# Mutating a helical minibinder against a Sphingomonas TonB family protein

The surface this binder covered was mostly loop: a proline-rich strand, a short piece of helix bearing arginine, and the proline-rich end of the chain. It belonged to a TonB family protein from Sphingomonas, and the sequence used may be just one domain of it. All the structures and binding outcomes here were predicted, and none was measured.

Target sequence: MIAAFVTLLAAMQAQPASIATPPEIDSRPGRPLGVFPYPAEALRRRQEGTTVLSLHVSAKGRVTSCAVSQSSGADSLDQASCTFARTLRYRPARDASGNAVPAPTSFPMHWRLPPG

Starting binder, 67 residues: SEEEDLEELLAYLYELKAYNEKNLREFKANGEDVDIIRQIIRELEEKIRYYERKLEEVRRRRRARQQ

The predicted pose of the binder on its target:
């Protein structure tokens, strides 16, 4: 006697969180974004470029993870970009009810050397 | 306040200048080219002078109001 029990495992698809207001940088006027320590290794090699970061921002406005979504072409610049990003403060994302919620955001970090 | 924001910015710029001066000393000790670091330090010095003048002006206005 063959008794087949078909157990339907309903995979609960996570719906994307409804974000009404994205996270926004809460910069203080005393810390301009374009003034940041250039890594010595990148100086030696005259490396420039843009690191695009994928950040996760908590409901408290803190950066909780940093990943490089587009490399500058230089590991030292990419690592420095994440080091900088962890010092950022954000106004957190909010849902439609006005509650602060965690959310991802993108951050481009531009690395330029003076001419010369 | 504007005065406190300028003081905080200048403190940061002084720290950044010291960071680059350390790199300058290290590059010199290794016989490496320092032209780019010198240029970075010059640009920082220009920013520092600009914001020092702004801070002095803000402080002068405050003192005039207190007389």
């Amino acid at each position: 006697m063959i008794a087949a029990f078909v157990t339907l495992l309903a995979a609960m698809q996570a719906q994307p969180a409804s974000i009404a207001t994205p996270p926004e940088i809460d910069s203080r006027p005393g810390r301009p974004l374009g003034v940041f320590p250039y890594p010595a290794e990148a100086l030696r090699r005259r490396q420039e470029g843009t690191t695009v970061l994928s950040l996760h921002v908590s409901a408290k406005g803190r950066v909780t993870s940093c990943a490089v979504s587009q490399s500058s072409g230089a590991d030292s610049l990419d690592q420095a970009s994440c080091t900088f990003a962890r010092t950022l403060r954000y106004r957190p994302a909010r849902d439609a009810s006005g509650n602060a919620v965690p959310a991802p955001t993108s951050f481009p970090m531009h690395w330029r050397l003076p001419p010369g | 306040s504007e005065e406190e924001d300028l003081e905080e910015l200048l403190a940061y710029l002084y720290e950044l200048k010291a960071y680059n001066e350390k790199n300058l000393r290290e590059f010199k000790a290794n016989g490496e080219d320092v032209d780019i670091i010198r240029q970075i330090i010059r640009e920082l010095e220009e920013k520092i002078r600009y914001y020092e003048r702004k801070l002095e002006e803000v402080r002068r206005r405050r003192r005039a109001r207190q007389q």

The binder began as two helices joined by a loop. Its first helix followed the target's strand from P29 to Y38 and then set the binder's F27 against target A40, L43 and R44. The binder's loop paired E32 and D33 with target R44 and R46, and its second helix reached target L113 and P114. A script chose the mutations, and each step was compared with the baseline, the best design up to that point.

Step 1. Following E43Q, the binder was predicted to bind about as strongly as before. Glutamate at this second-helix position had only grazed target P114, whereas glutamine, similar in shape but uncharged, rested against it. The closer fit brought no clear benefit, and the starting design remained the baseline.

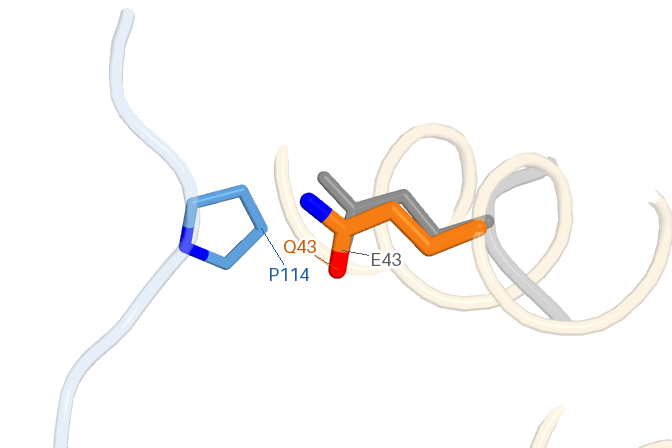
E43Q beside target P114, with the old side chain in gray, the new one in orange and the target's residues in blue. In every panel, a dashed line is a polar contact in that particular model; the description keeps to bonds found in a majority of the models.

Step 2. For Y19V with F27V, predicted binding was far lower. The binder's Y19 had leaned on target P37 and hydrogen-bonded to the backbone of Y38, while its F27 had covered target A40, L43 and R44. The mutant could not be placed on the target reliably. Valine is short and poorly suited to helices, so either swap could have been responsible. Both were dropped.

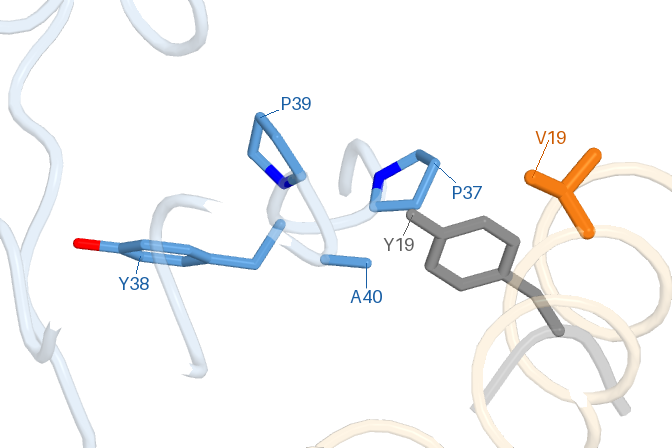
Y19V with target P37, Y38, P39 and A40.

Step 3. The model said N20H with Q39R strengthened the interface. The binder's N20 had made no lasting contact, but histidine lay against target P37 and hydrogen-bonded to the backbone of Y38. On the second helix, arginine kept glutamine's contact with target P114, extended to G116 and hydrogen-bonded to the backbone of P115. Both plausibly made use of exposed backbone, though their contributions could not be separated. The pair entered the baseline.

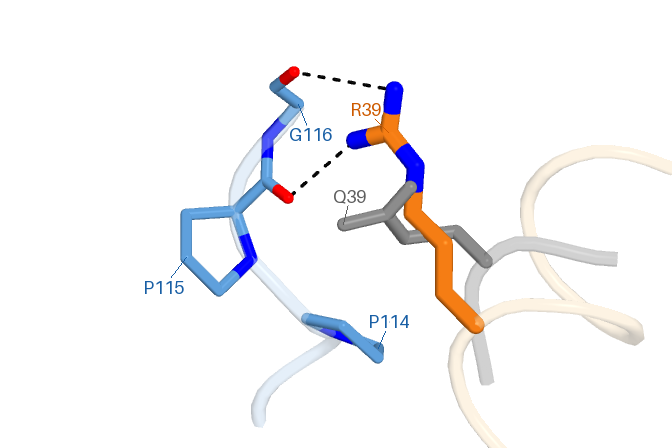
Q39R with target P114, P115 and G116.

Step 4. Following Y12E and R39L, the binder was expected to bind more weakly. Position 12 exchanged tyrosine's hydrogen bond to the target's V35 backbone for a salt bridge with target R31. Leucine at 39 still touched target P114 but lost P115 and G116. An exposed salt bridge may have been poor compensation for these losses, and the baseline stood.

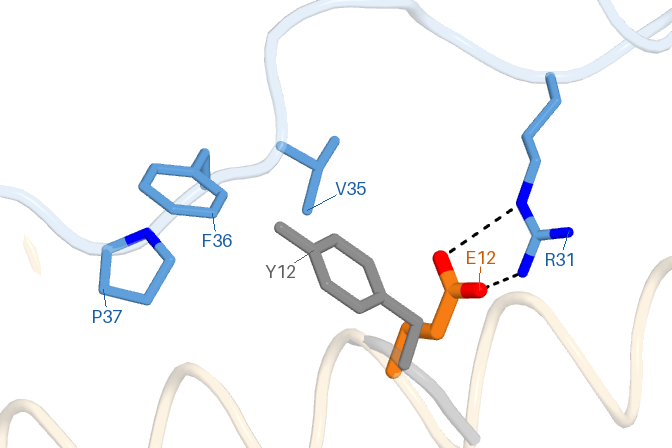
Y12E with target R31, V35, F36 and P37.

Step 5. For L16Q with K47L, computed binding was lower. Glutamine met the same target residues as leucine had, V35 and P37, and binder position 47 only brushed V35 before and after. These contacts explained little, although a polar amide may have suited that greasy patch less well. Neither mutation was kept.

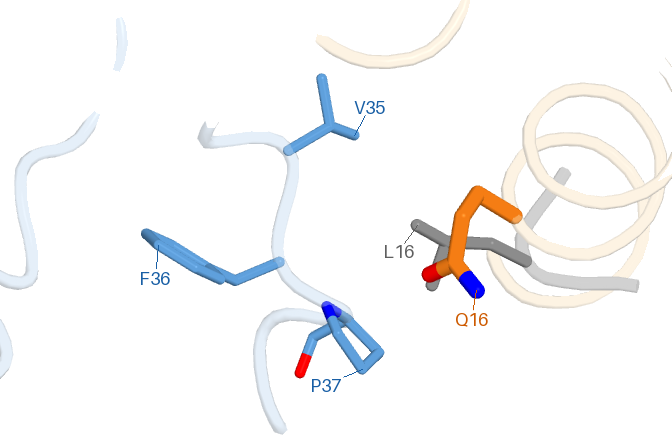
L16Q with target V35, F36 and P37.

Step 6. In the model, R39F weakened the interface. Phenylalanine held on to target P114 but gave up arginine's contact with G116 and its hydrogen bond to P115. The binder's E43 also slipped off P114. A rigid, nonpolar ring was probably a poor match for the exposed, polar end of the target chain, and arginine stayed.

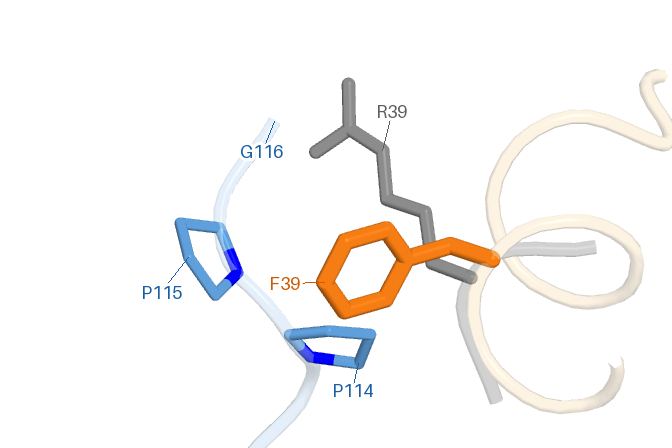
R39F with target P114, P115 and G116.

Step 7. Following L9G and E43Q, the binder was predicted to bind more strongly. Leucine at 9 had pressed on target G30 and P32, which glycine hardly touched, while position 43 stayed against target P114. The binder's L6 now reached target G30, and its R39 packed against P115. Removing bulk may have let the first helix settle against the strand. E43Q alone had been neutral on an earlier baseline, which hinted at L9G without isolating it. Both were carried forward.

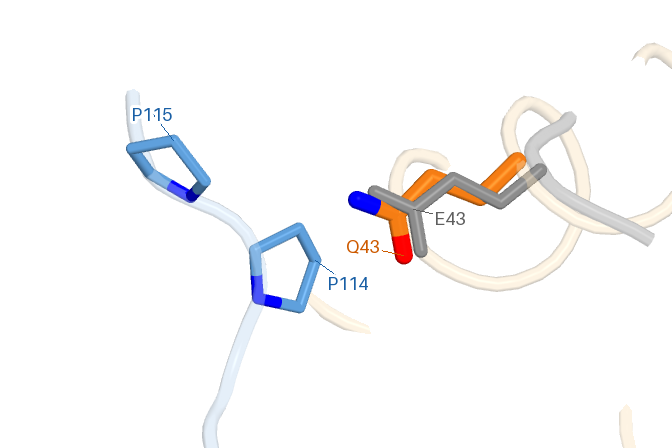
E43Q with target P114 and P115.

Step 8. For F27Y with Y51N, predicted binding was much lower. Tyrosine at 27 hydrogen-bonded to the backbone of target A40 and R44 and still lay on R44, but lost phenylalanine's packing with A40 and L43. Asparagine at 51 lost target P32 and barely reached G30. New hydrogen bonds apparently could not make up for reduced packing at both ends of the site, and the pair was discarded.

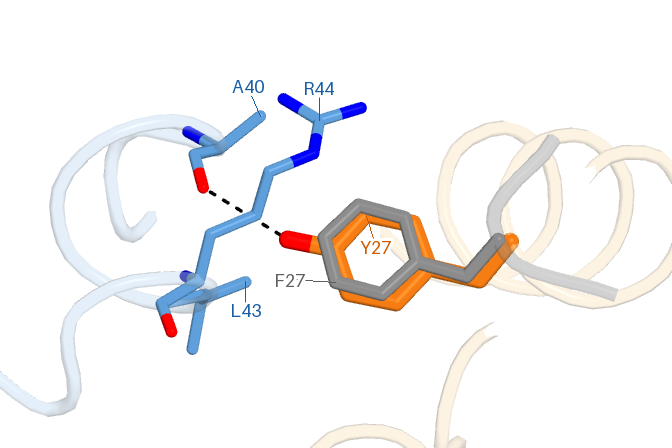
F27Y with target A40, L43 and R44.

Step 9. The model had E32K with K47P weakening the interface. The binder's E32 had formed a salt bridge with target R44, and its K47 had rested on target V35. Neither replacement held a contact. Lysine put like charges together and proline tends to break helices, so both were plausible culprits. The baseline did not change.

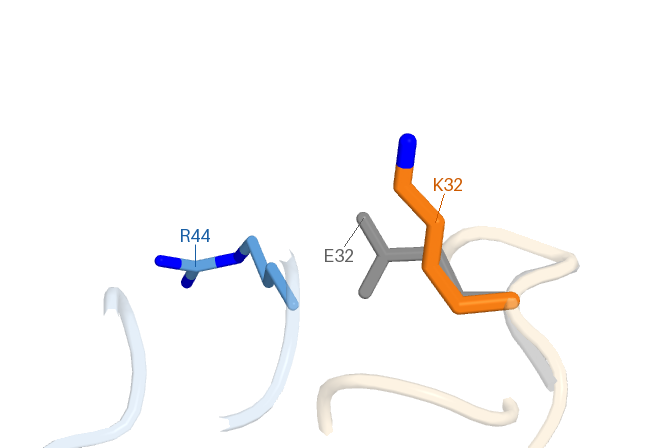
E32K with target R44.

Step 10. Following H20Y and E32D, the binder was expected to bind about as well as before. Tyrosine moved the packing from target P37 to Y38, kept the hydrogen bond to Y38's backbone and added one to F36's. Aspartate no longer packed against target R44 but preserved the salt bridge. The essential chemistry seemed to survive at both positions, but with no gain, neither mutation was adopted.

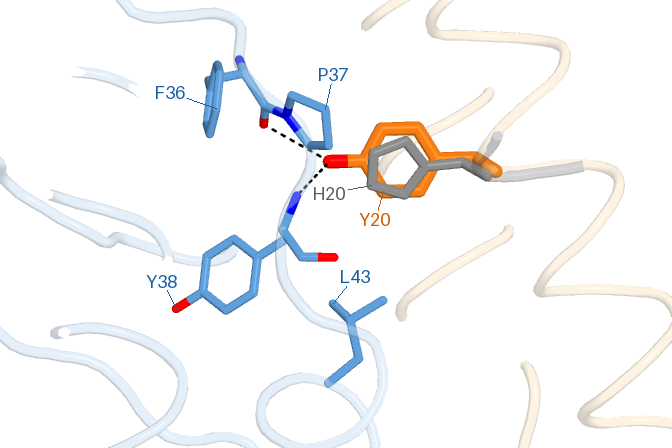
H20Y with target F36, P37, Y38 and L43.

Step 11. For F27P with Y51W, computed binding was far lower. The binder's F27 had sat on the target's short helix, and its Y51 on target G30 and P32. No trustworthy complex emerged for the mutant. Proline could have distorted the first helix as well as removing its aromatic ring, and tryptophan may have been too bulky. Both were rejected.

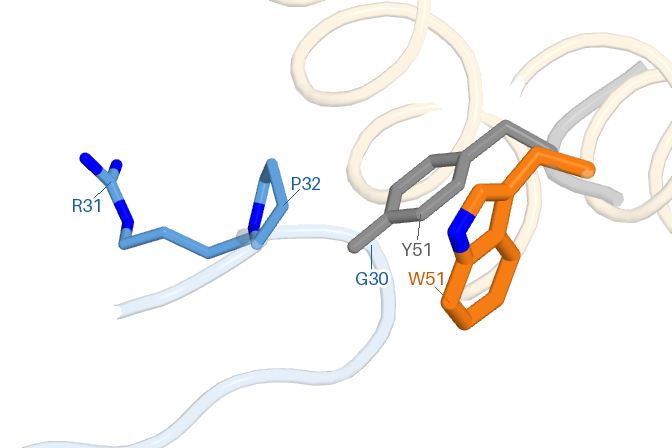
Y51W with target G30, R31 and P32.

Step 12. According to the model, H20L greatly weakened the interface. Leucine kept neither histidine's packing on target P37 nor its hydrogen bond to the Y38 backbone, and the binder's neighboring Y19 lost its own bond to that backbone. Since the original asparagine had also lacked steady contacts, the trouble may have been a nonpolar side chain disturbing this polar spot. Histidine was retained.

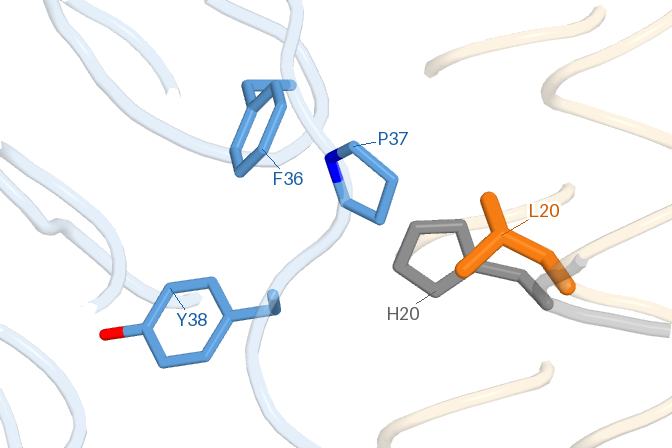
H20L with target F36, P37 and Y38.

Step 13. Following H20N and R39E, the binder was predicted to bind roughly as strongly as before. Asparagine lost histidine's contacts, and glutamate touched target P114 but not P115 or G116. Meanwhile, the binder's G9 gained a backbone-to-backbone hydrogen bond with target G30, which may have offset the losses. The result cautioned against treating H20 or R39 as indispensable, though both stayed in the baseline.

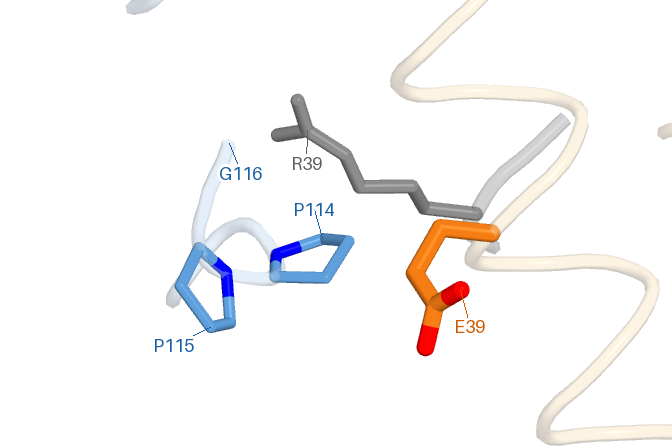
R39E with target P114, P115 and G116.

Step 14. For D33N with I37V, predicted binding was steady. Asparagine gave up the salt bridge with target R46, and the shorter valine drew back from target L43. Both contacts therefore looked peripheral, and the baseline was left as it was.

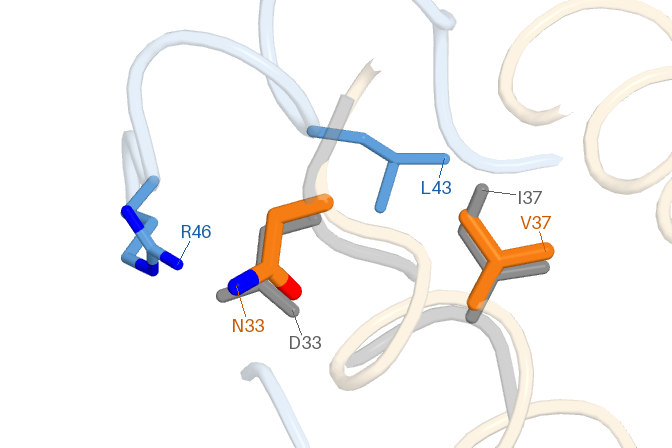
D33N and I37V with target L43 and R46.

Step 15. The model said Y12E with L16M weakened the interface. Methionine preserved leucine's contacts with target V35, F36 and P37. Glutamate again paired with target R31, at the expense of tyrosine's packing on P32 and V35 and its hydrogen bond to the V35 backbone. As in step 4, losing the tyrosine was a likely cost, though it was never tested alone. Neither mutation was kept.

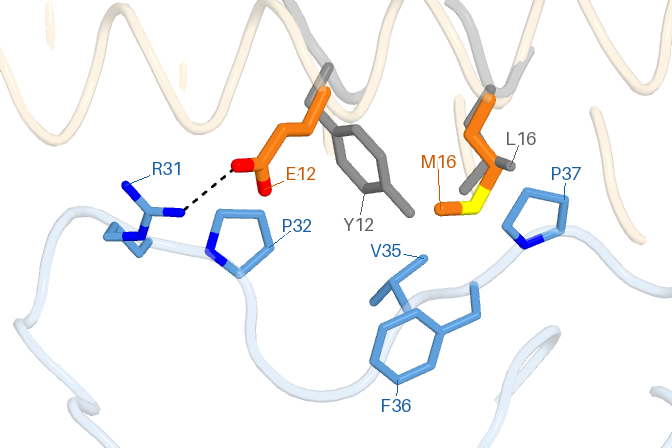
L16M and Y12E with target R31, P32, V35, F36 and P37.

Step 16. Following Y19L and D33E, the binder was expected to bind far more weakly, and its position on the target became uncertain. Leucine could not reproduce tyrosine's hydrogen bond to the target's Y38 backbone, while glutamate kept the charge that had paired with target R46. Because that salt bridge had seemed dispensable in step 14, Y19L was the likelier cause. The pair was dropped.

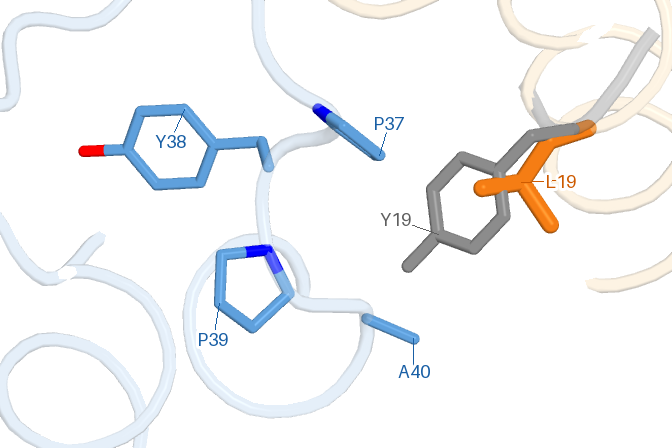
Y19L with target P37, Y38, P39 and A40.

Step 17. For L6F with I40L, computed binding was about level. Phenylalanine added target P29 to position 6's contact with G30, and leucine added target L43 to position 40's contact with P114. However, the binder's Y12 left target P32, and its H20 lost the hydrogen bond to target Y38. Gains and losses may have canceled, and the baseline held.

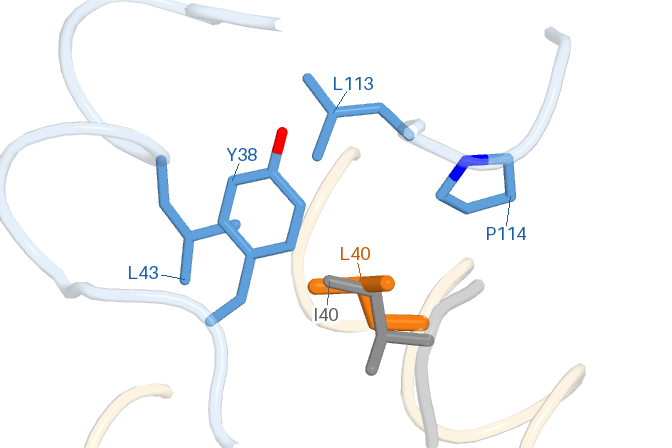
I40L with target Y38, L43, L113 and P114.

Step 18. In the model, L6Y strengthened the interface. Leucine had touched target G30, whereas tyrosine lay against P29, the kind of ring-on-ring contact that often suits proline. The binder's D5 also met P29 and formed a backbone-to-backbone hydrogen bond with G30, and its Y51 hydrogen-bonded to the P29 backbone. Since phenylalanine had also reached P29, this wider rearrangement may have mattered as much as the ring. L6Y joined the baseline.

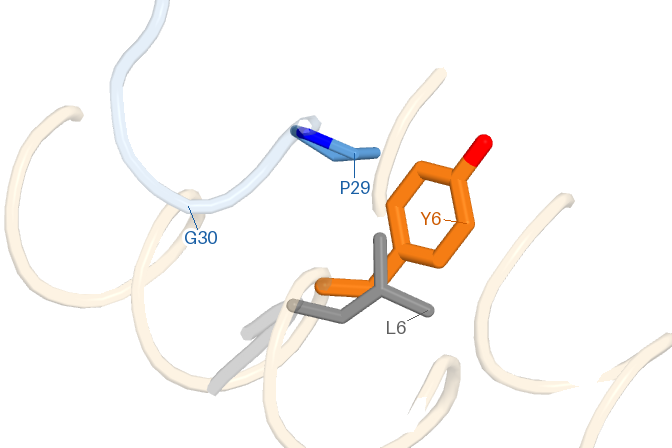
L6Y with target P29 and G30.

Step 19. Following F27A, the binder was predicted to bind much more weakly. Alanine made no lasting contact where phenylalanine had covered target A40, L43 and R44. The binder's I37 also came off target L43, and its distant D5 let go of P29 and G30. This single mutation suggested that the ring anchored the whole binder, and F27 stayed.

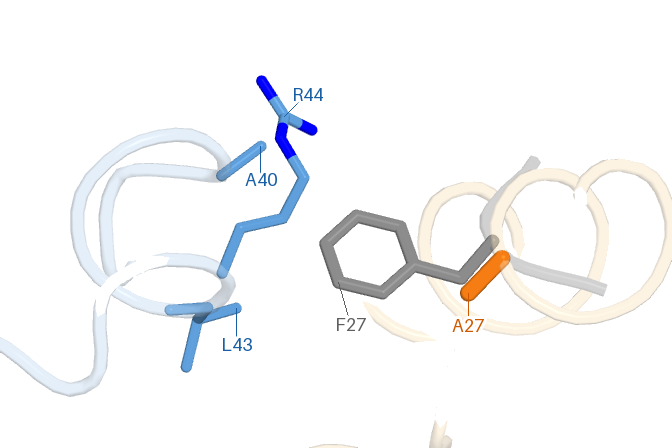
F27A with target A40, L43 and R44.

The best design was the one from step 18, carrying L6Y, L9G, N20H, Q39R and E43Q. Its predicted binding was far better than the starting design's, and its interface was modelled with confidence.

Final binder: SEEEDYEEGLAYLYELKAYHEKNLREFKANGEDVDIIRRIIRQLEEKIRYYERKLEEVRRRRRARQQ

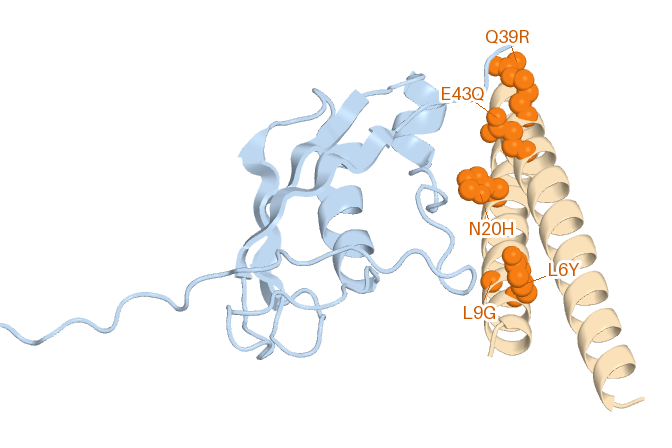
The whole final complex, with the target in pale blue, the binder in pale orange and the side chains that differ from the start as orange spheres.

The predictions favored aromatic rings along this proline-rich surface, supported by hydrogen bonds to its exposed backbone. The clearest anchor was the binder's F27 on target A40, L43 and R44, followed by its Y19 at target P37 and Y38. Every design that replaced either fared far worse, although only F27A was tested alone. Along the target's strand, the favored binder had tyrosines at 6, 12 and 51, a hydrophobic residue at 16 and glycine at 9.

At binder position 20, the predictions accepted side chains able to hydrogen-bond and disfavored leucine. At 39, facing target P114 to G116, they preferred a flexible polar side chain to a hydrophobic one. An acid at binder position 32 suited target R44, while the salt bridge to target R46 appeared optional. The changes to avoid, on these predictions, were shrinking the aromatic anchors, trading Y12 for a salt bridge and putting proline into the helices.